The target is a GNAT family acetyltransferase from Alphaproteobacteria.

Target sequence: MKIEQIANLTDHLPAFVDMLVRTVANGASIGFHAPLDEAEAEAYWHDVNAALKTGQLWMLVALAGNKVIGAVQLEPCMKANGLHRAEVQKLMVHPDARGIGVGRNLMIALEALALEKGRTLLMLDTATGDIAEGLYARMGYSRVGTVPHYTVEADGTFGDTTIFYKHLDPEDG

Starting minibinder, our first reference: SRVIRQGDALIARLEELRAEGEMSQEDLELYQNWFRELKALGDPVFLELFVEMTAQNIALGIFNVEY

Computed backbone of the complex, before any changes:
């Protein structure tokens, strides 16, 4: 397995579309309603690709051979008093590669990337009760709290989110 | 194949760790089930990934890897 920063998604676009559609179909709360069609997924990845080009976003991909098996995004804060922080977004692991530590390795690499970029405070939120809560807790993220009714599904069902943060030690980078 | 033999050896090592009290029966069964499913799938890429990640998890002593 190889984890690397990616700045252009074009050559892997069908793989990213497939992974996002499957991730949403499996119940992940990452800002989409299920089912997510391929045209919507493609439009999202084009927006991501534009943000990567302008430096508004950084992204890591996990590869097993030529297969995309995971991804995670890091959005830097562009406020003058927030240049030390970034937000972790869209952590995804391919369904056939889940549960064996790909997500943990993506987050380890993301923390190293954050330090390289001068970002020492990471913020994130994840659906309350989601499997990723356990990952963040075990990686030393501090739980801030839960925001009730943070999301609404297509059927009107509300979901809560849990907010985490972590201060990174520059000596670890 | 080489990757199947490596997977078998890692499963045997996990069974030893369970017997020593270093992991739960539930976690051992999870790895056994994944390896069985990946063997049935027959994709060498995911079998190599299983071997790599299981070896890492053994070295770190981290078996409840939910993501």
């Amino acid at each position: 397995m190889k984890i690397e920063q990616i700045a252009n998604l074009t050559d892997h676009l069908p793989a990213f579309v497939d992974m996002l559609v499957r991730t949403v179909a499996n119940g992940a709360s990452i800002g989409f309603h299920a089912p997510l069609d391929e045209a919507e997924a493609e439009a999202y990845w084009h927006d991501v690709n534009a943000a990567l080009k302008t430096g508004q976003l950084w992204m890591l991909v996990a590869l097993a051979g030529n297969k995309v098996i995971g991804a995670v995004q890091l959005e830097p804060c562009m406020k003058a008093n927030g240049l030390h922080r970034a937000e972790v977004q869209k952590l995804m692991v391919h369904p056939d590669a889940r549960g064996i530590g790909v997500g943990r390795n993506l987050m380890i690499a993301l923390e190293a990337l954050a330090l390289e970029k001068g970002r020492t405070l990471l913020m994130l939120d994840t659906a309350t009760g989601d499997i990723a809560e356990g990952l963040y807790a075990r990686m030393g993220y501090s739980r801030v709290g839960t925001v009730p009714h943070y999301t609404v599904e297509a059927d009107g069902t509300f979901g809560d989110t849990t907010i985490f943060y972590k201060h990174l030690d520059p000596e670890d980078g | 194949s080489r990757v199947i033999r490596q997977g078998d050896a890692l499963i045997a090592r996990l069974e030893e760790l369970r017997a020593e009290g270093e992991m739960s029966q539930e976690d051992l069964e999870l790895y056994q089930n994944w390896f069985r499913e990946l063997k049935a799938l027959g994709d060498p890429v995911f079998l190599e990934l299983f071997v790599e990640m299981t070896a890492q998890n053994i070295a770190l002593g981290i078996f409840n890897v939910e993501y």

However plausible they look, all structures and binding effects here are computed, not measured.

Q: How would you categorise the binder mutations Trp34Ile and Met53Glu together: affinity-enhancing, affinity-reducing or affinity-neutral?

A: Affinity-reducing, by prediction. In the reference, Trp34 rests on the target's Gly99 and Ile100, and Met53 on its Met1, Ile100 and Gly101. The variant cannot be placed reliably on the target. Putting a charge against that largely nonpolar patch may be costly, but either mutation could be responsible.

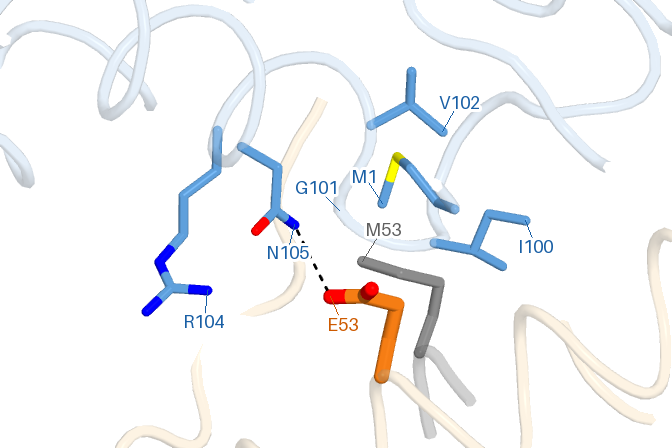
Met53Glu, with the old side chain gray, the new one orange and target residues, including Met1, Ile100 and Gly101, blue. The close-ups each come from a single predicted structure, whose polar contacts are dashed; the description keeps to bonds found in a majority of the models.

Q: Is binding to the target enhanced by the Trp34His variant?

A: Yes, predicted binding is greatly enhanced, and this becomes the reference. Where tryptophan lies against the target's Gly99 and Ile100, histidine reaches from binder helix 2 to hydrogen-bond with the backbone of target Arg98. A smaller, polar ring seems to suit this loop. Binder Phe50 and Asn64 also settle against target Ile100 and Arg138, respectively.

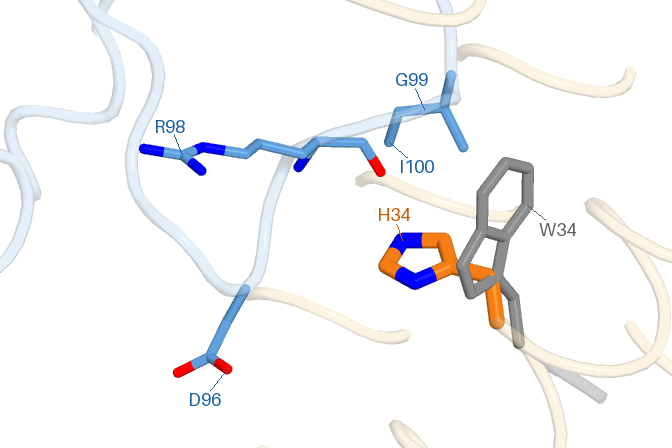
Trp34His beside target Asp96, Arg98, Gly99 and Ile100.

Q: Which better describes the Phe50Ile variant: a stronger binder than the reference, or a weaker one?

A: A weaker one, as modelled. Either side chain at this helix 3 position touches target Ile100, so the contacts alone do not explain the loss.

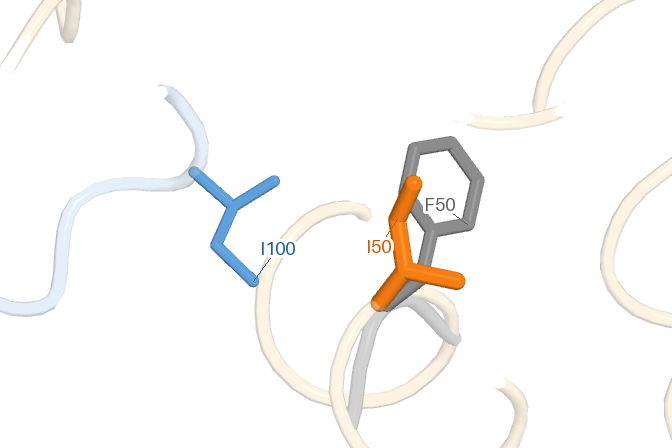
Phe50Ile beside target Ile100.

Q: Is Leu41Ile with Leu49Phe affinity-enhancing, affinity-reducing or affinity-neutral?

A: Strongly affinity-reducing, by prediction. Binder Leu41 lies against target Asp96, while Leu49 nestles among the target's Met1, Ile69, Ala97 and Ile100. No convincing bound arrangement emerges for the variant. Phenylalanine may fit that hydrophobic patch poorly, though its effect is not isolated.

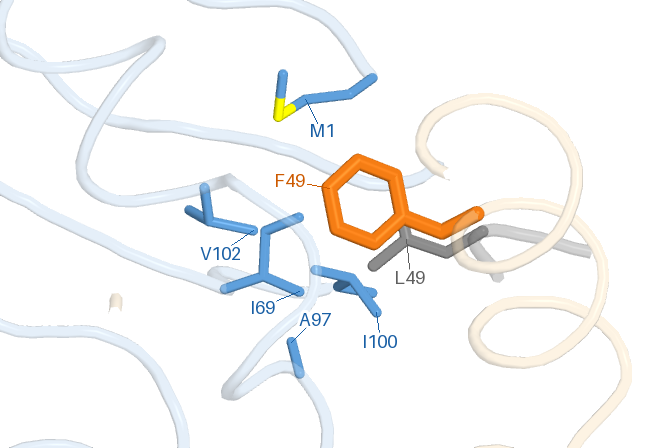
Leu49Phe with target Met1, Ile69, Ala97 and Ile100.

Q: Does His34Arg with Met53Tyr enhance binding?

A: No, computed binding is sharply diminished. Arg34 keeps the hydrogen bond to the target's Arg98 backbone and adds one to its Asp96 backbone. Tyr53 stays on target Ile100 and Gly101 but loses Met1. Binder Leu49 also parts from target Ile69 and Ala97, and binder Phe46 from target His94. Loosened packing along helix 3 may outweigh the added bond.

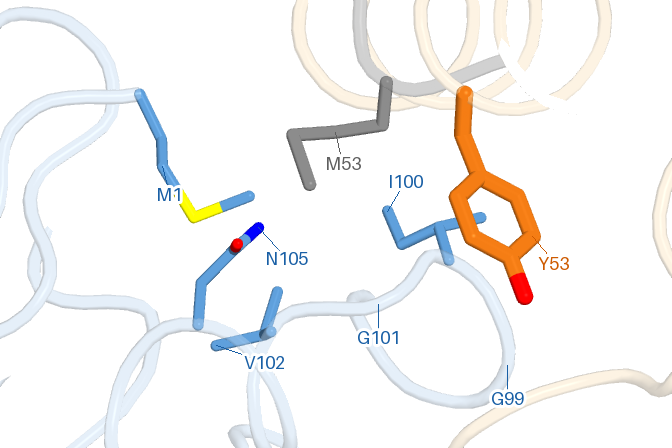
Met53Tyr with target Met1, Ile100 and Gly101.

Q: Is the variant with Leu30Arg and Leu41Lys a stronger binder than the reference, or a weaker one?

A: A stronger binder, by prediction, and both mutations are carried forward. Lys41 keeps leucine's contact with target Asp96 and adds a salt bridge to it, as a long chain with a positive tip can. Arg30 grazes target Gly99, where leucine has no lasting contact, and binder His34 gains a hydrogen bond to the Asp96 backbone. The charge pair is a likely contributor, but neither mutation is tested alone.

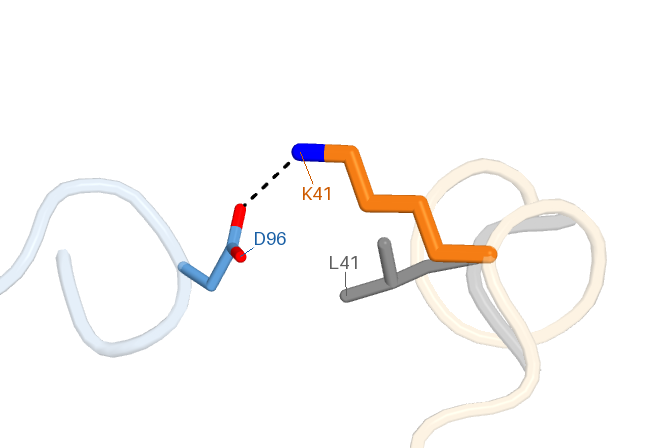
Leu41Lys beside target Asp96.

Q: How would you categorise Tyr31Ile with Phe46Asn: enhancing, reducing or neutral for affinity?

A: Reducing, by a large predicted margin. Binder Phe46 spreads across the target's Lys67, Ile69, His94, Asp96 and Ala97, whereas asparagine only touches Asp96 and hydrogen-bonds to Lys67. Ile31 gives up tyrosine's faint contact with target Gly99 and Ile100. New contacts in the binder's tail apparently cannot compensate.

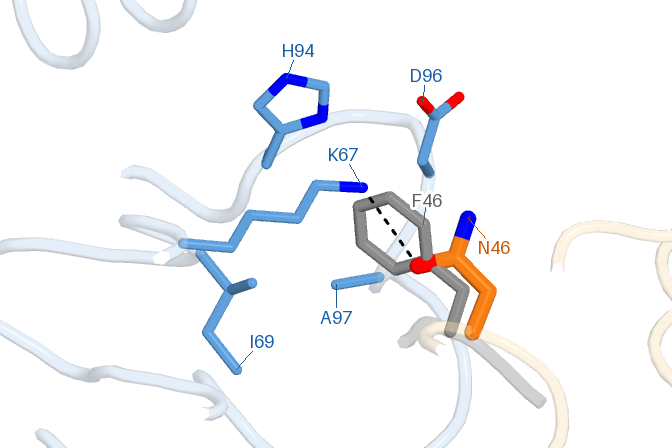
Phe46Asn with target Lys67, Ile69, His94, Asp96 and Ala97.

Q: Is binding enhanced by Phe46Gln alone?

A: No, predicted binding is greatly diminished. The variant finds no dependable position on the target, and here the loss belongs to a single mutation. A polar amide probably cannot replace the broad ring that spans the target's strand at Lys67 and Ile69 and its neighbouring loop.

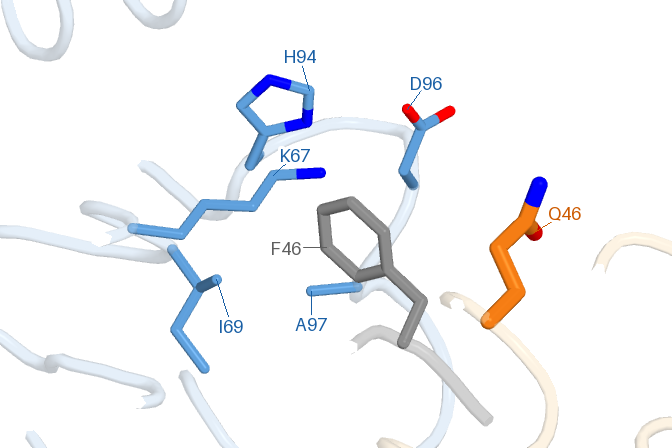
Phe46Gln with target Lys67, Ile69, His94, Asp96 and Ala97.

Q: Do Asp43Glu and Val65Leu together make a stronger binder or a weaker one?

A: Neither; the variant is expected to bind about equivalently, and the reference stands. Both sites lie in binder loops. Glu43 loses aspartate's salt bridge to target Lys67 and approaches the like-charged target Asp96. Leu65 keeps valine's packing on target Ile100 and Gly101 and reaches Arg104, but loses a backbone hydrogen bond to Ile100. Gains and losses may cancel.

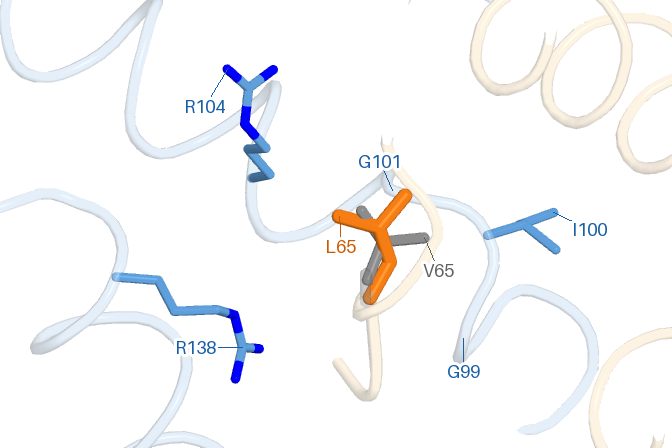
Val65Leu near target Ile100, Gly101 and Arg104.

Q: Is Leu38Arg with Val65Asp affinity-enhancing, affinity-reducing or affinity-neutral?

A: Affinity-enhancing, as computed, and both join the reference. Leu38 only brushes target Asp96, whereas arginine lies against it, forms a salt bridge and hydrogen-bonds to its backbone. Asp65 trades valine's contacts with target Ile100 for a salt bridge to target Arg104, which binder Asn57 now hydrogen-bonds as well. Each new charge meets its opposite, so both plausibly help.

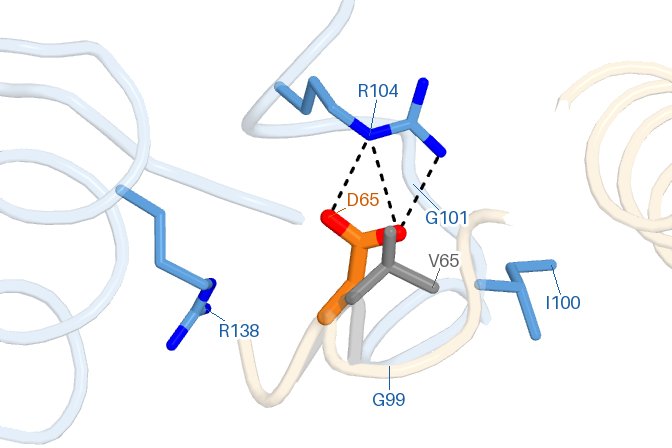
Val65Asp near target Ile100, Gly101 and Arg104.

Q: Is binding enhanced by Val45Asp?

A: No, predicted binding is essentially unaltered, so valine stays. Valine touches target Ala64 and Lys67; aspartate keeps the former contact and forms a salt bridge with the lysine, while binder Phe50 loses target Ile100. That loss, or the cost of stripping water from a charge, may offset the bridge.

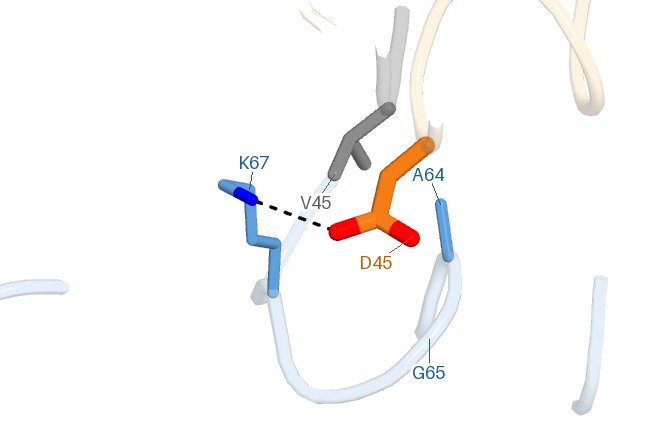
Val45Asp beside target Ala64, Gly65 and Lys67.

Q: Which better describes Leu49Phe with Asn57Gln: stronger than the reference, or weaker?

A: Much weaker, by prediction. Phe49 keeps leucine's partners and adds target Ala64 and Val102, but binder Phe46 loses target Ala97. The longer Gln57 forfeits asparagine's hydrogen bonds to the target's Ile100 backbone and Arg104. Touching more residues need not mean fitting better: crowding, the lost bonds or both could explain this.

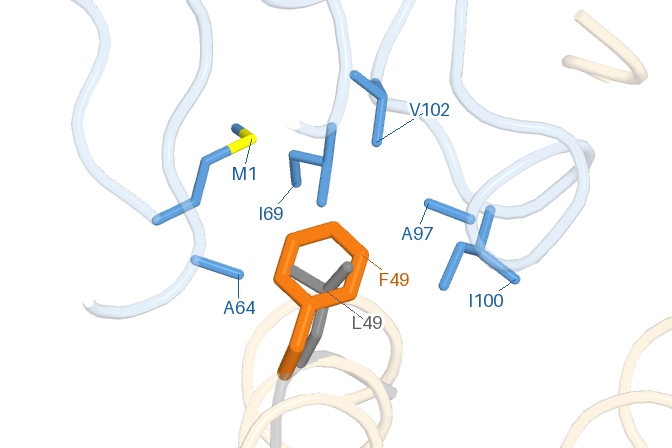
Leu49Phe among target Met1, Ala64, Ile69, Ala97, Ile100 and Val102.

Q: How would you categorise Leu60Lys: enhancing, reducing or neutral?

A: Affinity-neutral, as modelled, and it is not kept. Binder Leu60 only skims target Arg104, and lysine brings a like charge close to it. A flexible side chain at the interface's edge can perhaps ease that repulsion by turning toward water.

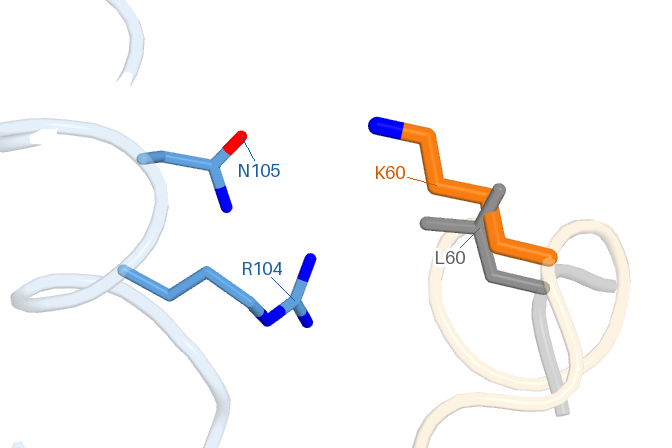
Leu60Lys near target Arg104 and Asn105.

Q: Does Leu49Gln with Asn57Asp enhance binding?

A: No, expected binding falls steeply. Gln49 hydrogen-bonds to the target's Ala97 backbone but loses its Met1, and Asp57 makes neither of asparagine's hydrogen bonds. Binder His34 also loses its bonds to the target backbone. A polar group in a hydrophobic patch and a looser hold on the loop are both plausible causes.

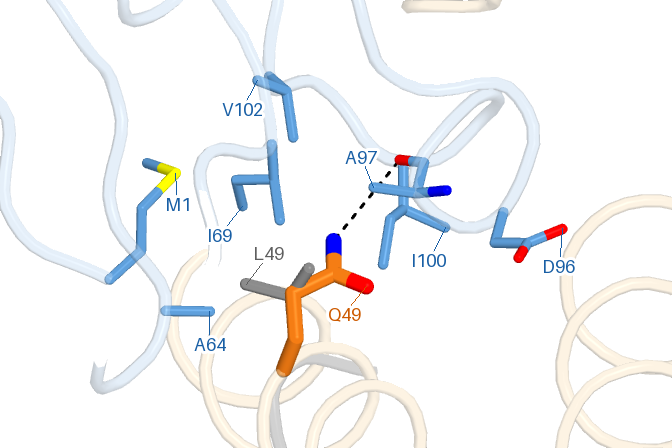
Leu49Gln among target Met1, Ile69, Ala97 and Ile100.

Q: Is the variant with Leu49Phe and Gln56Asn a stronger binder or a weaker one?

A: A far weaker one, by prediction. Phe49 again reaches target Ala64 and Val102, while binder Phe50 and Glu52 lose their packing on target Ile100 and Met1, respectively. The shorter Asn56 misses glutamine's hydrogen bond to target Asn105. Phe49 fares badly each time, suggesting excess bulk, but always alongside another mutation.

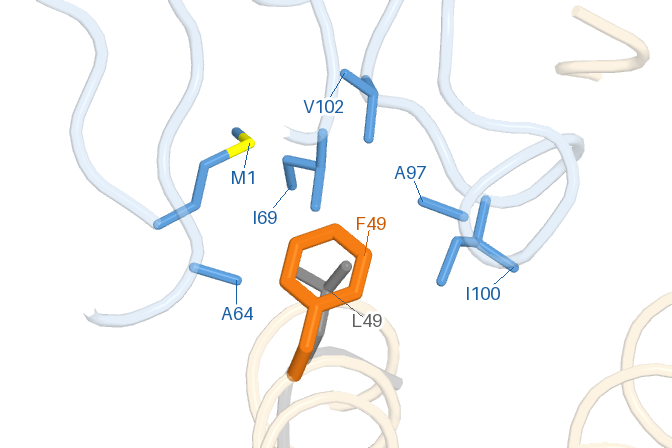
Leu49Phe with target Met1, Ala64, Ile100 and Val102.

Q: Is Gln56Leu affinity-enhancing, affinity-reducing or affinity-neutral?

A: Strongly affinity-reducing, as computed. Leucine cannot hydrogen-bond to target Asn105 and scarcely reaches it. Farther off, binder Tyr31 loses target Ile100, and binder His34 loses target Asp96 and Ala97, despite some new contacts elsewhere. Taken with the Asn56 variant, this suggests that position 56 needs both glutamine's reach and its amide.

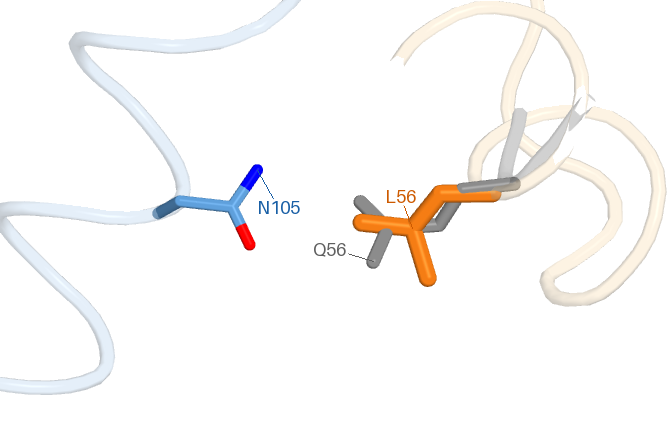
Gln56Leu beside target Asn105.

The best variant overall carries Leu30Arg, Trp34His, Leu38Arg, Leu41Lys and Val65Asp. Its interface is confidently modelled, and it is predicted to bind far better than the start.

Its sequence: SRVIRQGDALIARLEELRAEGEMSQEDLERYQNHFRERKAKGDPVFLELFVEMTAQNIALGIFNDEY

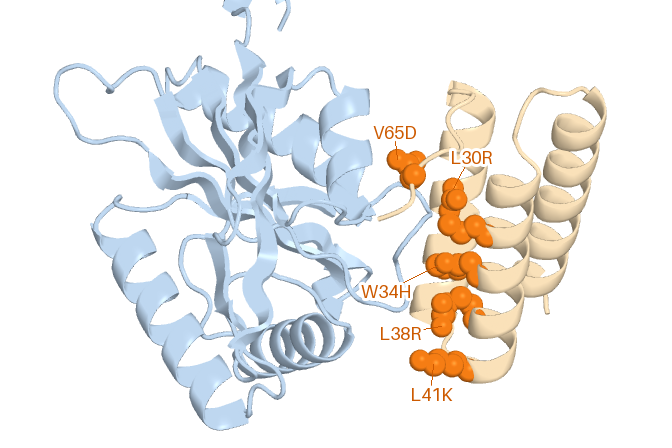
The final complex, with the target pale blue, the binder pale orange and side chains that differ from the start as orange spheres.

So what does this target want? The predictions favor a hydrophobic core on binder helix 3: aromatic rings at 46 and 50, and probably leucine at 49 and methionine at 53, together covering the target's Met1, Ile69, Ala97 and Ile100. Around that core they favor well-fitted hydrogen bonds, from His34 to the target's loop backbone, from Gln56 to its Asn105 and, less certainly, from Asn57 to its Ile100 backbone and Arg104. They also favor variants with positive side chains at 38 and 41 facing target Asp96, and a negative one at 65 facing target Arg104. Binder Tyr67 holds the target around Leu91 and Val93, though no variant tests it.

The predictions argue against polar or bulkier replacements in the core, and against changing the length or chemistry of the amides at 56 and 57. They also caution against trusting every added contact, since even a salt bridge, like that of binder Asp45, can leave predicted affinity about where it is.